# Substitutions in an antibody Fv against ribosomal protein L7

The target is 50S ribosomal protein L7 from Alicyclobacillaceae: MSEQKIANLLGLAKRAGGLITGNDACMQAIRSGSGKALLAIVAQDTGDNAMKKYHDKCNSFGVPLIKLFDKERLGRAVGKEHGAIVVITDKGFANRILQLSNEVDGSEAD

The starting Fv, with heavy (HC) and light (LC) chains each numbered sequentially: VH: EVQLQQFGAELVKPGASVKISCKASGYFSIYADMDWVKQSHGKSLEWIGDIYAKPGITVYNQKFKGKATLTVDKSSSTAYMELRSLTSEDTAIYYCARRRLLLKRHWGQGTSVTVSS VL: DIVMTQSPSSLSVSAGEKVTMSCKSSQSSLEQNELLNLLAWYQQKPGQPPKLLISGTSTRASGVPDRFTGSGSGTDFTLTISSVQAEDLAVYYCQNLWWSHPTFGAGTKLELK

Predicted starting complex, target first:
Amino acid sequence: MSEQKIANLLGLAKRAGGLITGNDACMQAIRSGSGKALLAIVAQDTGDNAMKKYHDKCNSFGVPLIKLFDKERLGRAVGKEHGAIVVITDKGFANRILQLSNEVDGSEAD
Amino acid sequence: EVQLQQFGAELVKPGASVKISCKASGYFSIYADMDWVKQSHGKSLEWIGDIYAKPGITVYNQKFKGKATLTVDKSSSTAYMELRSLTSEDTAIYYCARRRLLLKRHWGQGTSVTVSS
Amino acid sequence: DIVMTQSPSSLSVSAGEKVTMSCKSSQSSLEQNELLNLLAWYQQKPGQPPKLLISGTSTRASGVPDRFTGSGSGTDFTLTISSVQAEDLAVYYCQNLWWSHPTFGAGTKLELK
């Protein structure tokens, strides 16, 4: 339930201009150190090399990272066939997503 | 539900290594992180590191780099932590904890490691 | 690293009393103010692993009694037990979830008189 709410919120964030999609754009936002990259969401079935890259860069640049959805579901949430990573740049949306993530973590659902 | 099984005690000599297991029963998601936490007797909890099973990505607390090595055997749903070059400072209870997103919701019962000459 | 400072280190109270314990983070309030507080409280009874009590500063985990209340903002956080019961004897730890390197406070030990 909370996962579907997170997916819906990603769609709204995309429409509002508070979300970056695409590998190169997301990586640039993370590396910039400008503070624009507030939260990264990486698809759970991302290829091994890409997953290591996202983990390393988020850790190096202090960007919180959560792993959620598969590439198909993450892509659909933001109007694409698939997507490996999105970056939230709006703190209102980032805060709401993190709040819903606490509900997912606090539930018995896997 | 997920249950994490750890075995209760290891008595080891200084300079040796020990490998601690943490077996998940029920559904084990390859998309969940496994955290390892140290607790010395009467002291606080220290995060050692975590491992994300696909593709075996590890992140370590700098204090434990070179001391701890985290691995996962996906076929047996078992996470491992190896501690090397043991000293009396390594005497502690070591917990595994499953983290889906941010929170350590499921904890093993802990493995007590005692380093004694 | 973020340092989590808990106070007091121990409390000795009678059953039925209200207790309050504090957790302060060392990071700037700017980071706390920009994102939802990523603070958790754990309860650890003797001989047991830690148990998640409070997430997101104030959200009780499933099965946690109403007498447990978390609050706070910025760098200052509080756990309150409105009427202490014998089963509440434990050490309480706060944990930050900021960055990739979570840290725990040193704990507050709750004892009955």

All structures and effects here come from computation, not experiment.

## Trial 1: LC L35->H and S55->Q

According to the prediction, this variant binds about as well as the starting design, which remains the baseline. LC H35 trades contact with target L38 for K91 and a backbone hydrogen bond to N95, while the longer LC Q55 bonds to the target's N102 backbone. Losses elsewhere may offset these gains.

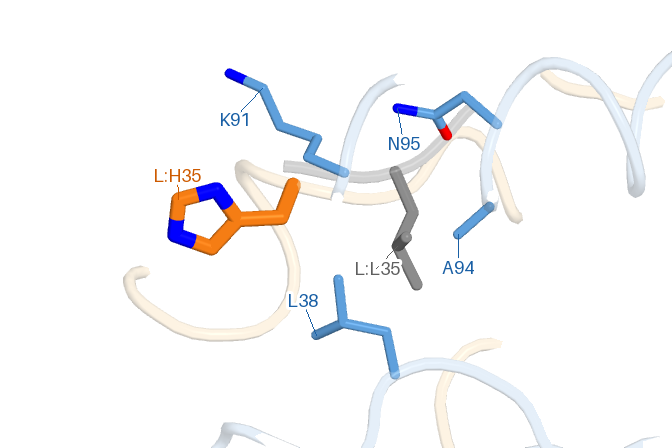
LC L35->H, with the old side chain in gray, the new in orange, and target L38, K91, A94 and N95 in blue. In every panel, a dashed line is a polar contact in that particular model; some don't hold up in repeat predictions, and the text doesn't count them.

## Trial 2: HC K54->N and L103->Y

This pair is predicted to enhance affinity and becomes the baseline. HC 54 gives up its salt bridge to target D48 and hydrogen bond to T46, and HC 103 loses its backbone bond to target D105. HC R105 gains a salt bridge to that aspartate, but the contacts do not readily explain the improvement.

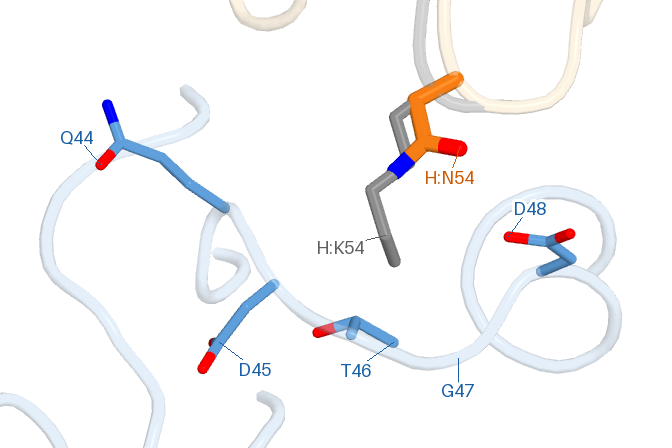
HC K54->N beside target Q44 through D48.

## Trial 3: HC D33->P and LC L36->Y

The variant shows sharply reduced binding in the model and is dropped. HC D33 had paired with target K67, and LC L36 had rested against target A94 and L98. Proline cannot replace that salt bridge, but with no reliable structure for the new complex, the cause is uncertain.

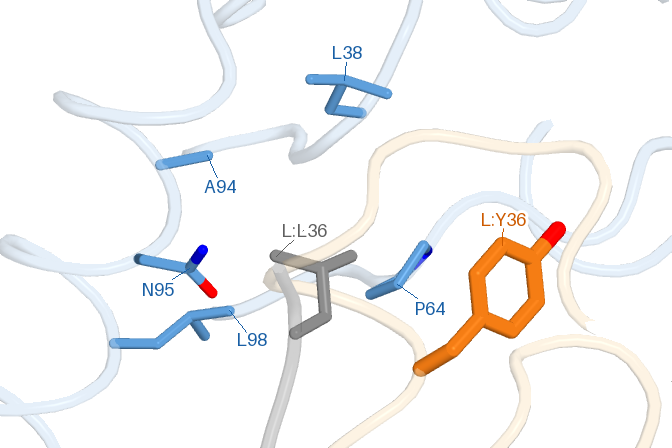
LC L36->Y laid onto the baseline's pose, near target P64, A94 and L98.

## Trial 4: LC L36->N and G56->N

Under these substitutions, predicted affinity holds steady, so the baseline stays. LC N36 loses leucine's hydrophobic contacts with target A94 and L98, and LC N56 only grazes the surface. A new hydrogen bond from LC N37 to target N95 may compensate.

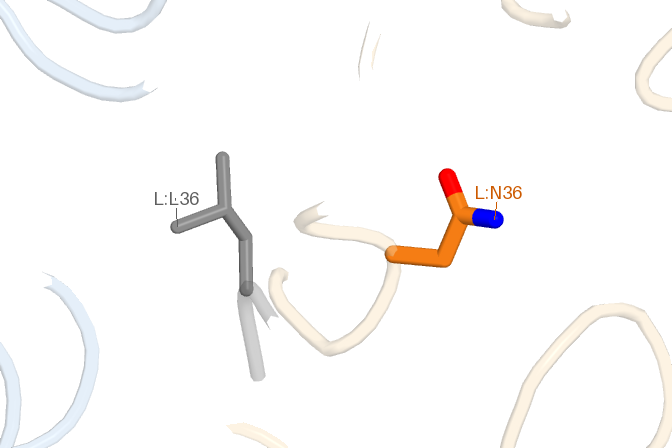
LC L36->N, with the old binder laid onto the new pose and no target residue close enough to draw.

## Trial 5: LC L36->Q and L38->A

Binding is expected to stay level, and neither substitution is kept. Replacing both leucines removes most of their contact with target P64, A94 and L98, suggesting that they contribute little on this hydrophobic patch.

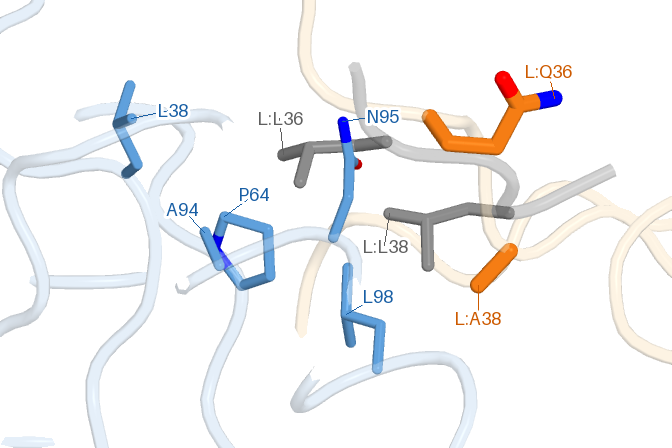
LC L36->Q and L38->A facing target P64, A94, N95 and L98.

## Trial 6: HC F28->T and D33->Y

The predicted consequence is stronger binding, and both substitutions carry forward. HC Y33 replaces the salt bridge to target K67 with a hydrogen bond, preserving a polar partner for the lysine while adding an aromatic ring. HC T28 makes a backbone hydrogen bond to target E108, where phenylalanine had no lasting contact. Either could account for the gain.

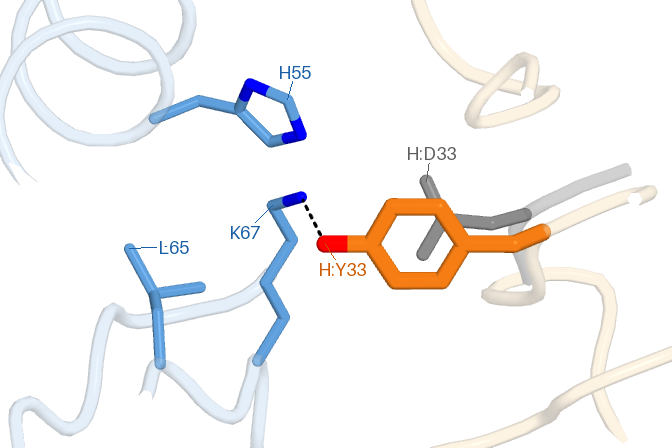
HC D33->Y beside target H55, L65 and K67.

## Trial 7: HC Y31->I, Y33->T, Y103->L and LC G56->M

This variant is predicted to bind far worse than the baseline and is discarded. HC I31 and L103 still touch target Q44 and N102, respectively, and LC M56 reaches target L98. The short HC T33, however, loses the bond to target K67, a plausible cause, although contacts with target E108 and V104 also disappear.

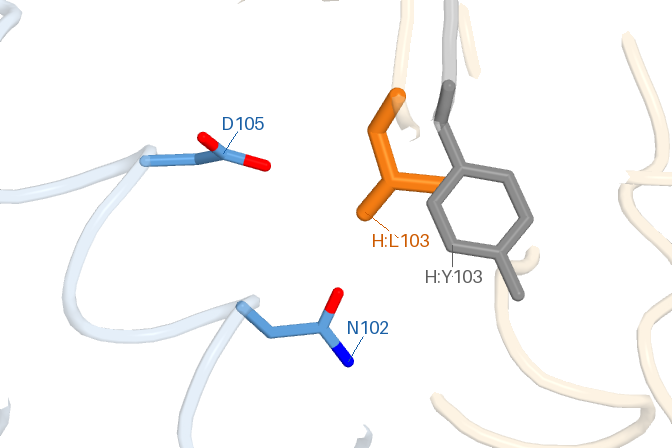
HC Y103->L near target N102 and D105.

## Trial 8: HC T28->R and LC W99->N

In the model, this pair is affinity-neutral, leaving the baseline in place. HC R28 loses the backbone bond to target E108, and the smaller LC N99 only brushes target G62, where tryptophan had rested. Neither contact appears essential, which points tentatively to HC Y33 as the useful change in trial 6.

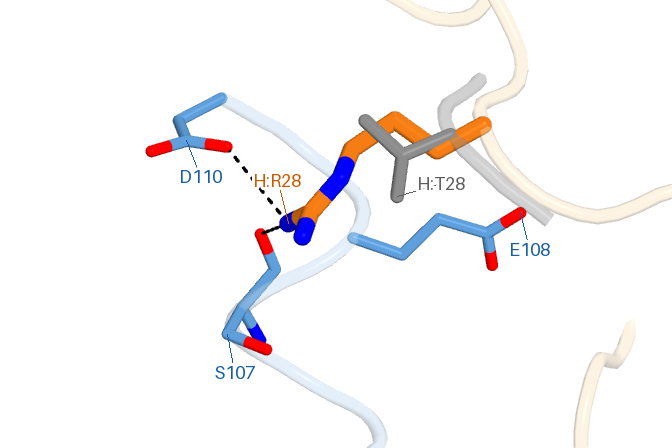
HC T28->R near target S107, E108 and D110.

## Trial 9: HC T28->Y and LC L35->Y

The variant shows essentially unchanged predicted binding and is not adopted. LC Y35 keeps leucine's contact with target K91 and its backbone bond to N95, which needs no particular side chain. HC Y28 lets go of target E108, while HC R100 gains a salt bridge there.

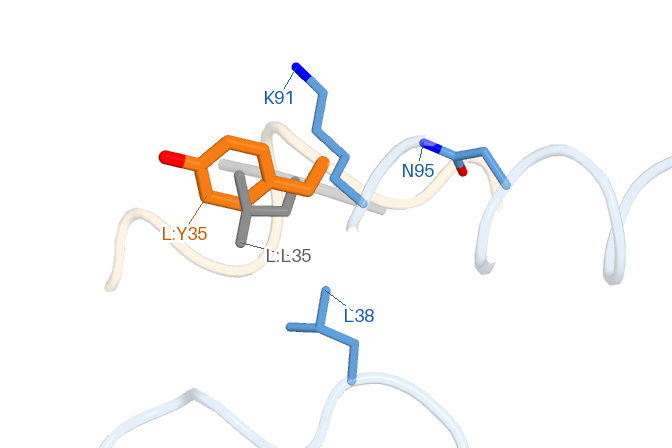
LC L35->Y beside target L38, K91 and N95.

## Trial 10: HC S29->P and R105->G

With this pair, computed affinity goes down, and the baseline stands. Glycine removes the arginine's salt bridge to target D105, its hydrogen bond to N102 and its contact with G106. Proline, which lacks a backbone NH, loses serine's backbone bond to target E108. Both losses may matter.

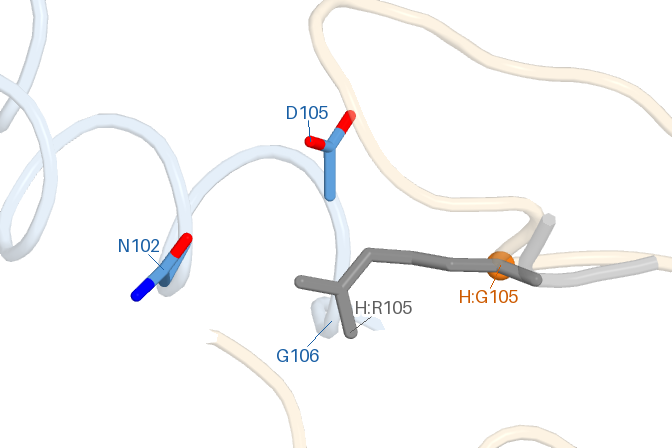
HC R105->G beside target N102, D105 and G106.

## Trial 11: HC Y27->F, Y33->H and LC L36->I, L38->F

Binding is expected to fall steeply, so the set is rejected. HC H33 fails to keep tyrosine's hydrogen bond to target K67, and HC F27 loses target E108. Both LC replacements retain target L98 but leave P64. The K67 bond is again a suspect, though it is not tested alone.

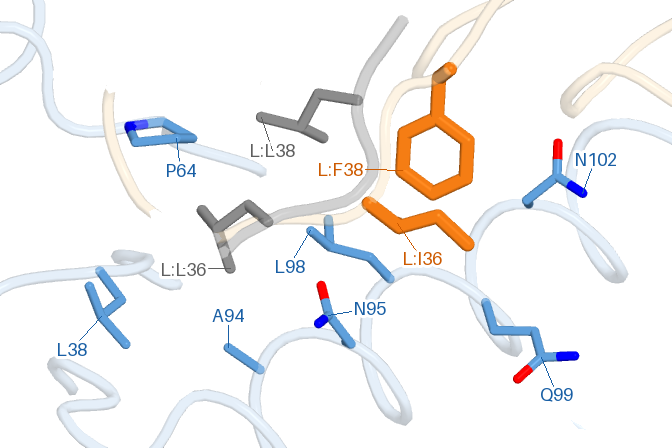
LC L36->I and L38->F near target P64, N95 and L98.

## Trial 12: HC Y31->R, P55->I, I57->L and LC L35->Q

The modelled result is strengthened binding, making this the baseline. HC I55 keeps proline's contact with target D48 and adds M51, while HC L57 leaves that methionine but stays against target K52 and H55. HC R31 still meets target Q44, and LC Q35 adds target L38 to the existing contacts. A better hydrophobic fit around the methionine may help, but the credit belongs to the set.

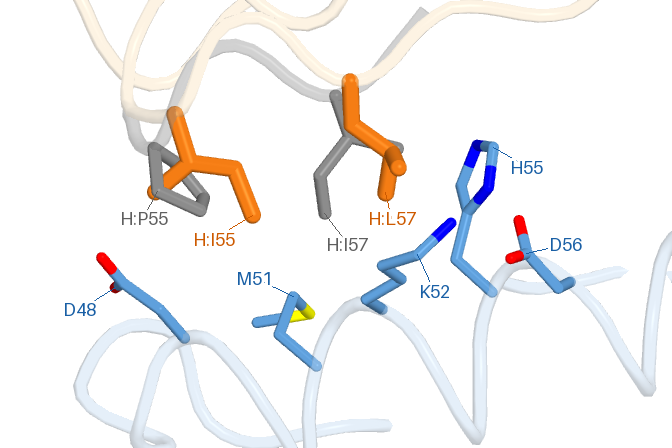
HC I57->L and P55->I against target D48, M51, K52 and H55.

## Trial 13: LC T59->Q and W99->R

According to the prediction, this variant binds better than the baseline and replaces it. Threonine scarcely reached target N102, whereas the longer LC Q59 lies against target Q99 and N102 and hydrogen-bonds to both. LC R99 abandons tryptophan's contacts with target V63, P64 and L65, so glutamine's amide seems the likelier source of the gain.

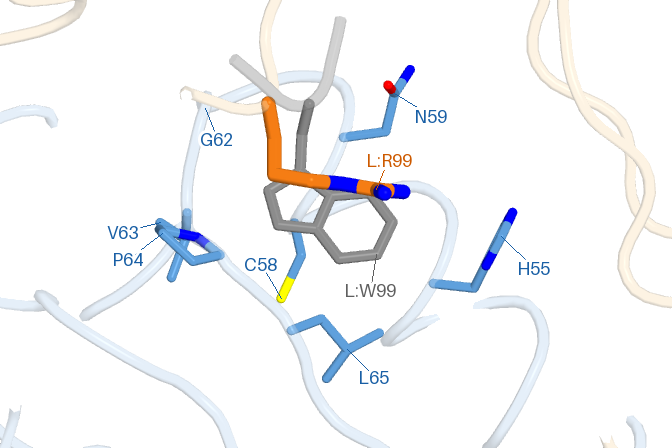
LC W99->R near target G62, V63, P64 and L65.

## Trial 14: HC R31->K and R105->D

This pair is computed to reduce affinity and is dropped. HC K31 keeps target Q44 and adds D110, but aspartate at HC 105 loses the salt bridge to target D105, and the binder shifts position. Repulsion between like charges could contribute, although trial 10 suggests that losing the arginine may be enough.

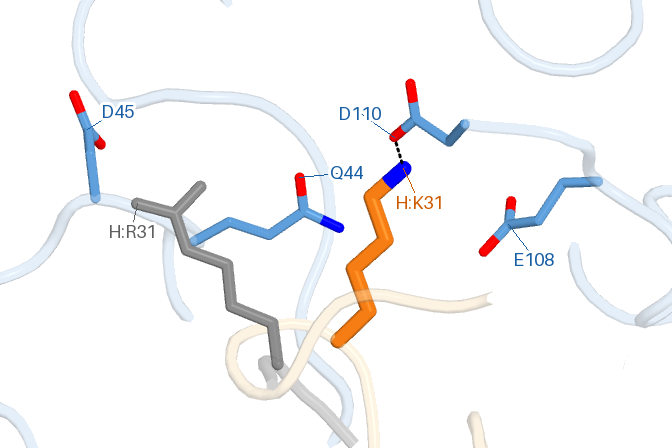
HC R31->K near target Q44, D45, E108 and D110.

## Trial 15: LC L36->I and N37->T

The variant shows about the same modelled binding, so the baseline stays. LC 36 moves from target L38 to N95 and L98, while LC T37 loses asparagine's contact and backbone bond with target N95. The changes may balance out.

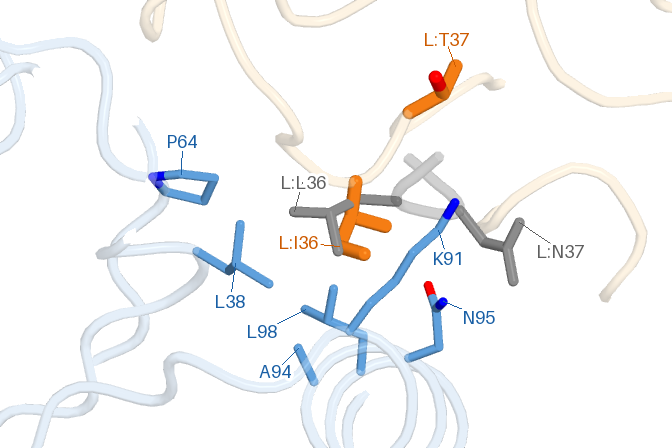
LC L36->I and N37->T beside target L38, N95 and L98.

## Trial 16: HC Y27->R and LC L30->G

Under these substitutions, predicted affinity hardly moves, and neither is kept. HC 27 skims target A109 and D110 with either side chain, and LC G30 loses only a glancing contact with target F61. Both positions look peripheral.

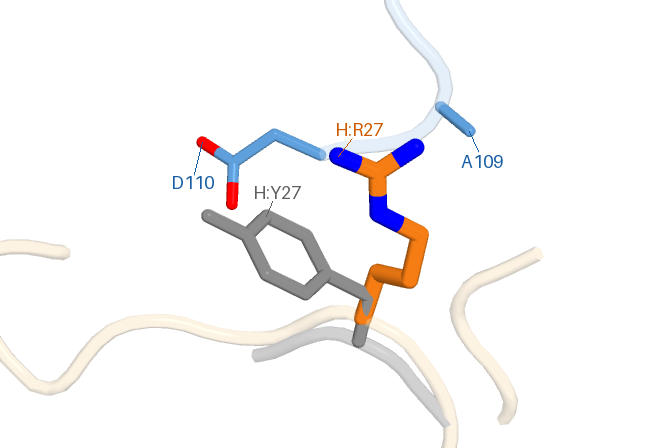
HC Y27->R near target A109 and D110.

## Trial 17: HC Y52->A and LC L30->N

Binding is expected to decrease greatly, and the baseline is retained. Alanine removes the ring that lay against target K67, and HC Y33 also loses its hydrogen bond to that lysine. LC 30 makes only faint contacts before and after, and it tolerated glycine, so the missing tyrosine is the likelier cause.

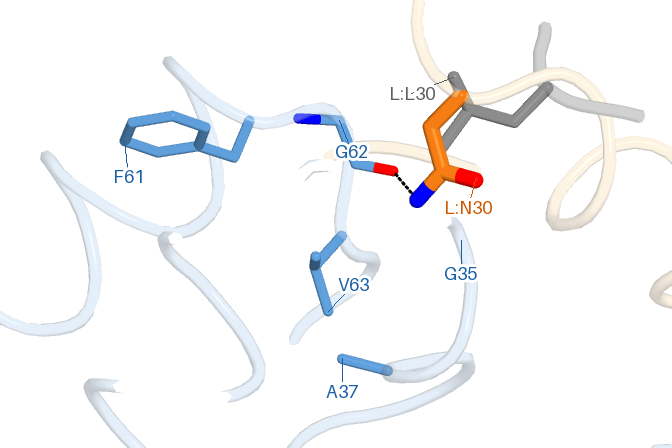
LC L30->N near target G35, A37, F61 and G62.

## The final design

The best design combines the substitutions of trials 2, 6, 12 and 13, and is predicted to bind far better than the start, with a confidently modelled interface.

Its sequence is: VH: EVQLQQFGAELVKPGASVKISCKASGYTSIRAYMDWVKQSHGKSLEWIGDIYANIGLTVYNQKFKGKATLTVDKSSSTAYMELRSLTSEDTAIYYCARRRLLYKRHWGQGTSVTVSS VL: DIVMTQSPSSLSVSAGEKVTMSCKSSQSSLEQNEQLNLLAWYQQKPGQPPKLLISGTSQRASGVPDRFTGSGSGTDFTLTISSVQAEDLAVYYCQNLWRSHPTFGAGTKLELK

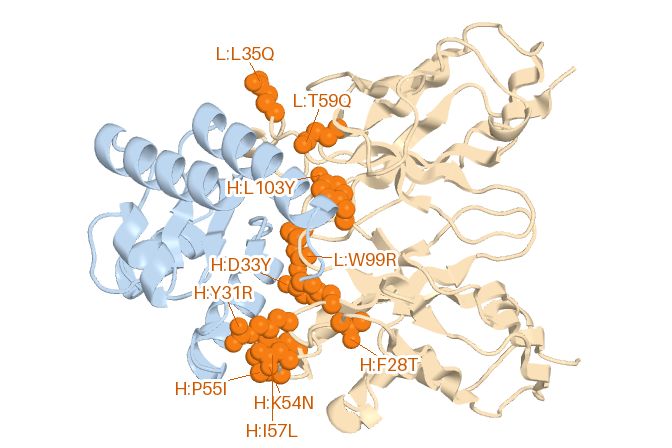
The final complex, with the target in pale blue, the binder in pale orange and side chains that differ from the start as orange spheres.

## What this target wants from a binder

Above all, the predictions favor holding target K67 with a hydrogen-bonding tyrosine at HC 33 and an aromatic ring at HC 52. They also favor arginine at HC 105, opposite target D105, with HC L101 and L102 covering target I66.

Around that core, they favor aliphatic side chains at HC 55 and 57 along the target helix from D48 to H55, and a long polar glutamine at LC 59 reaching target Q99 and N102. HC 28 and LC 35 accept varied side chains.

The substitutions to avoid are proline, threonine or histidine at HC 33, alanine at HC 52, and glycine or aspartate at HC 105. Each came with other changes, so its role is inferred, but every large predicted loss involves disturbing a partner of target K67.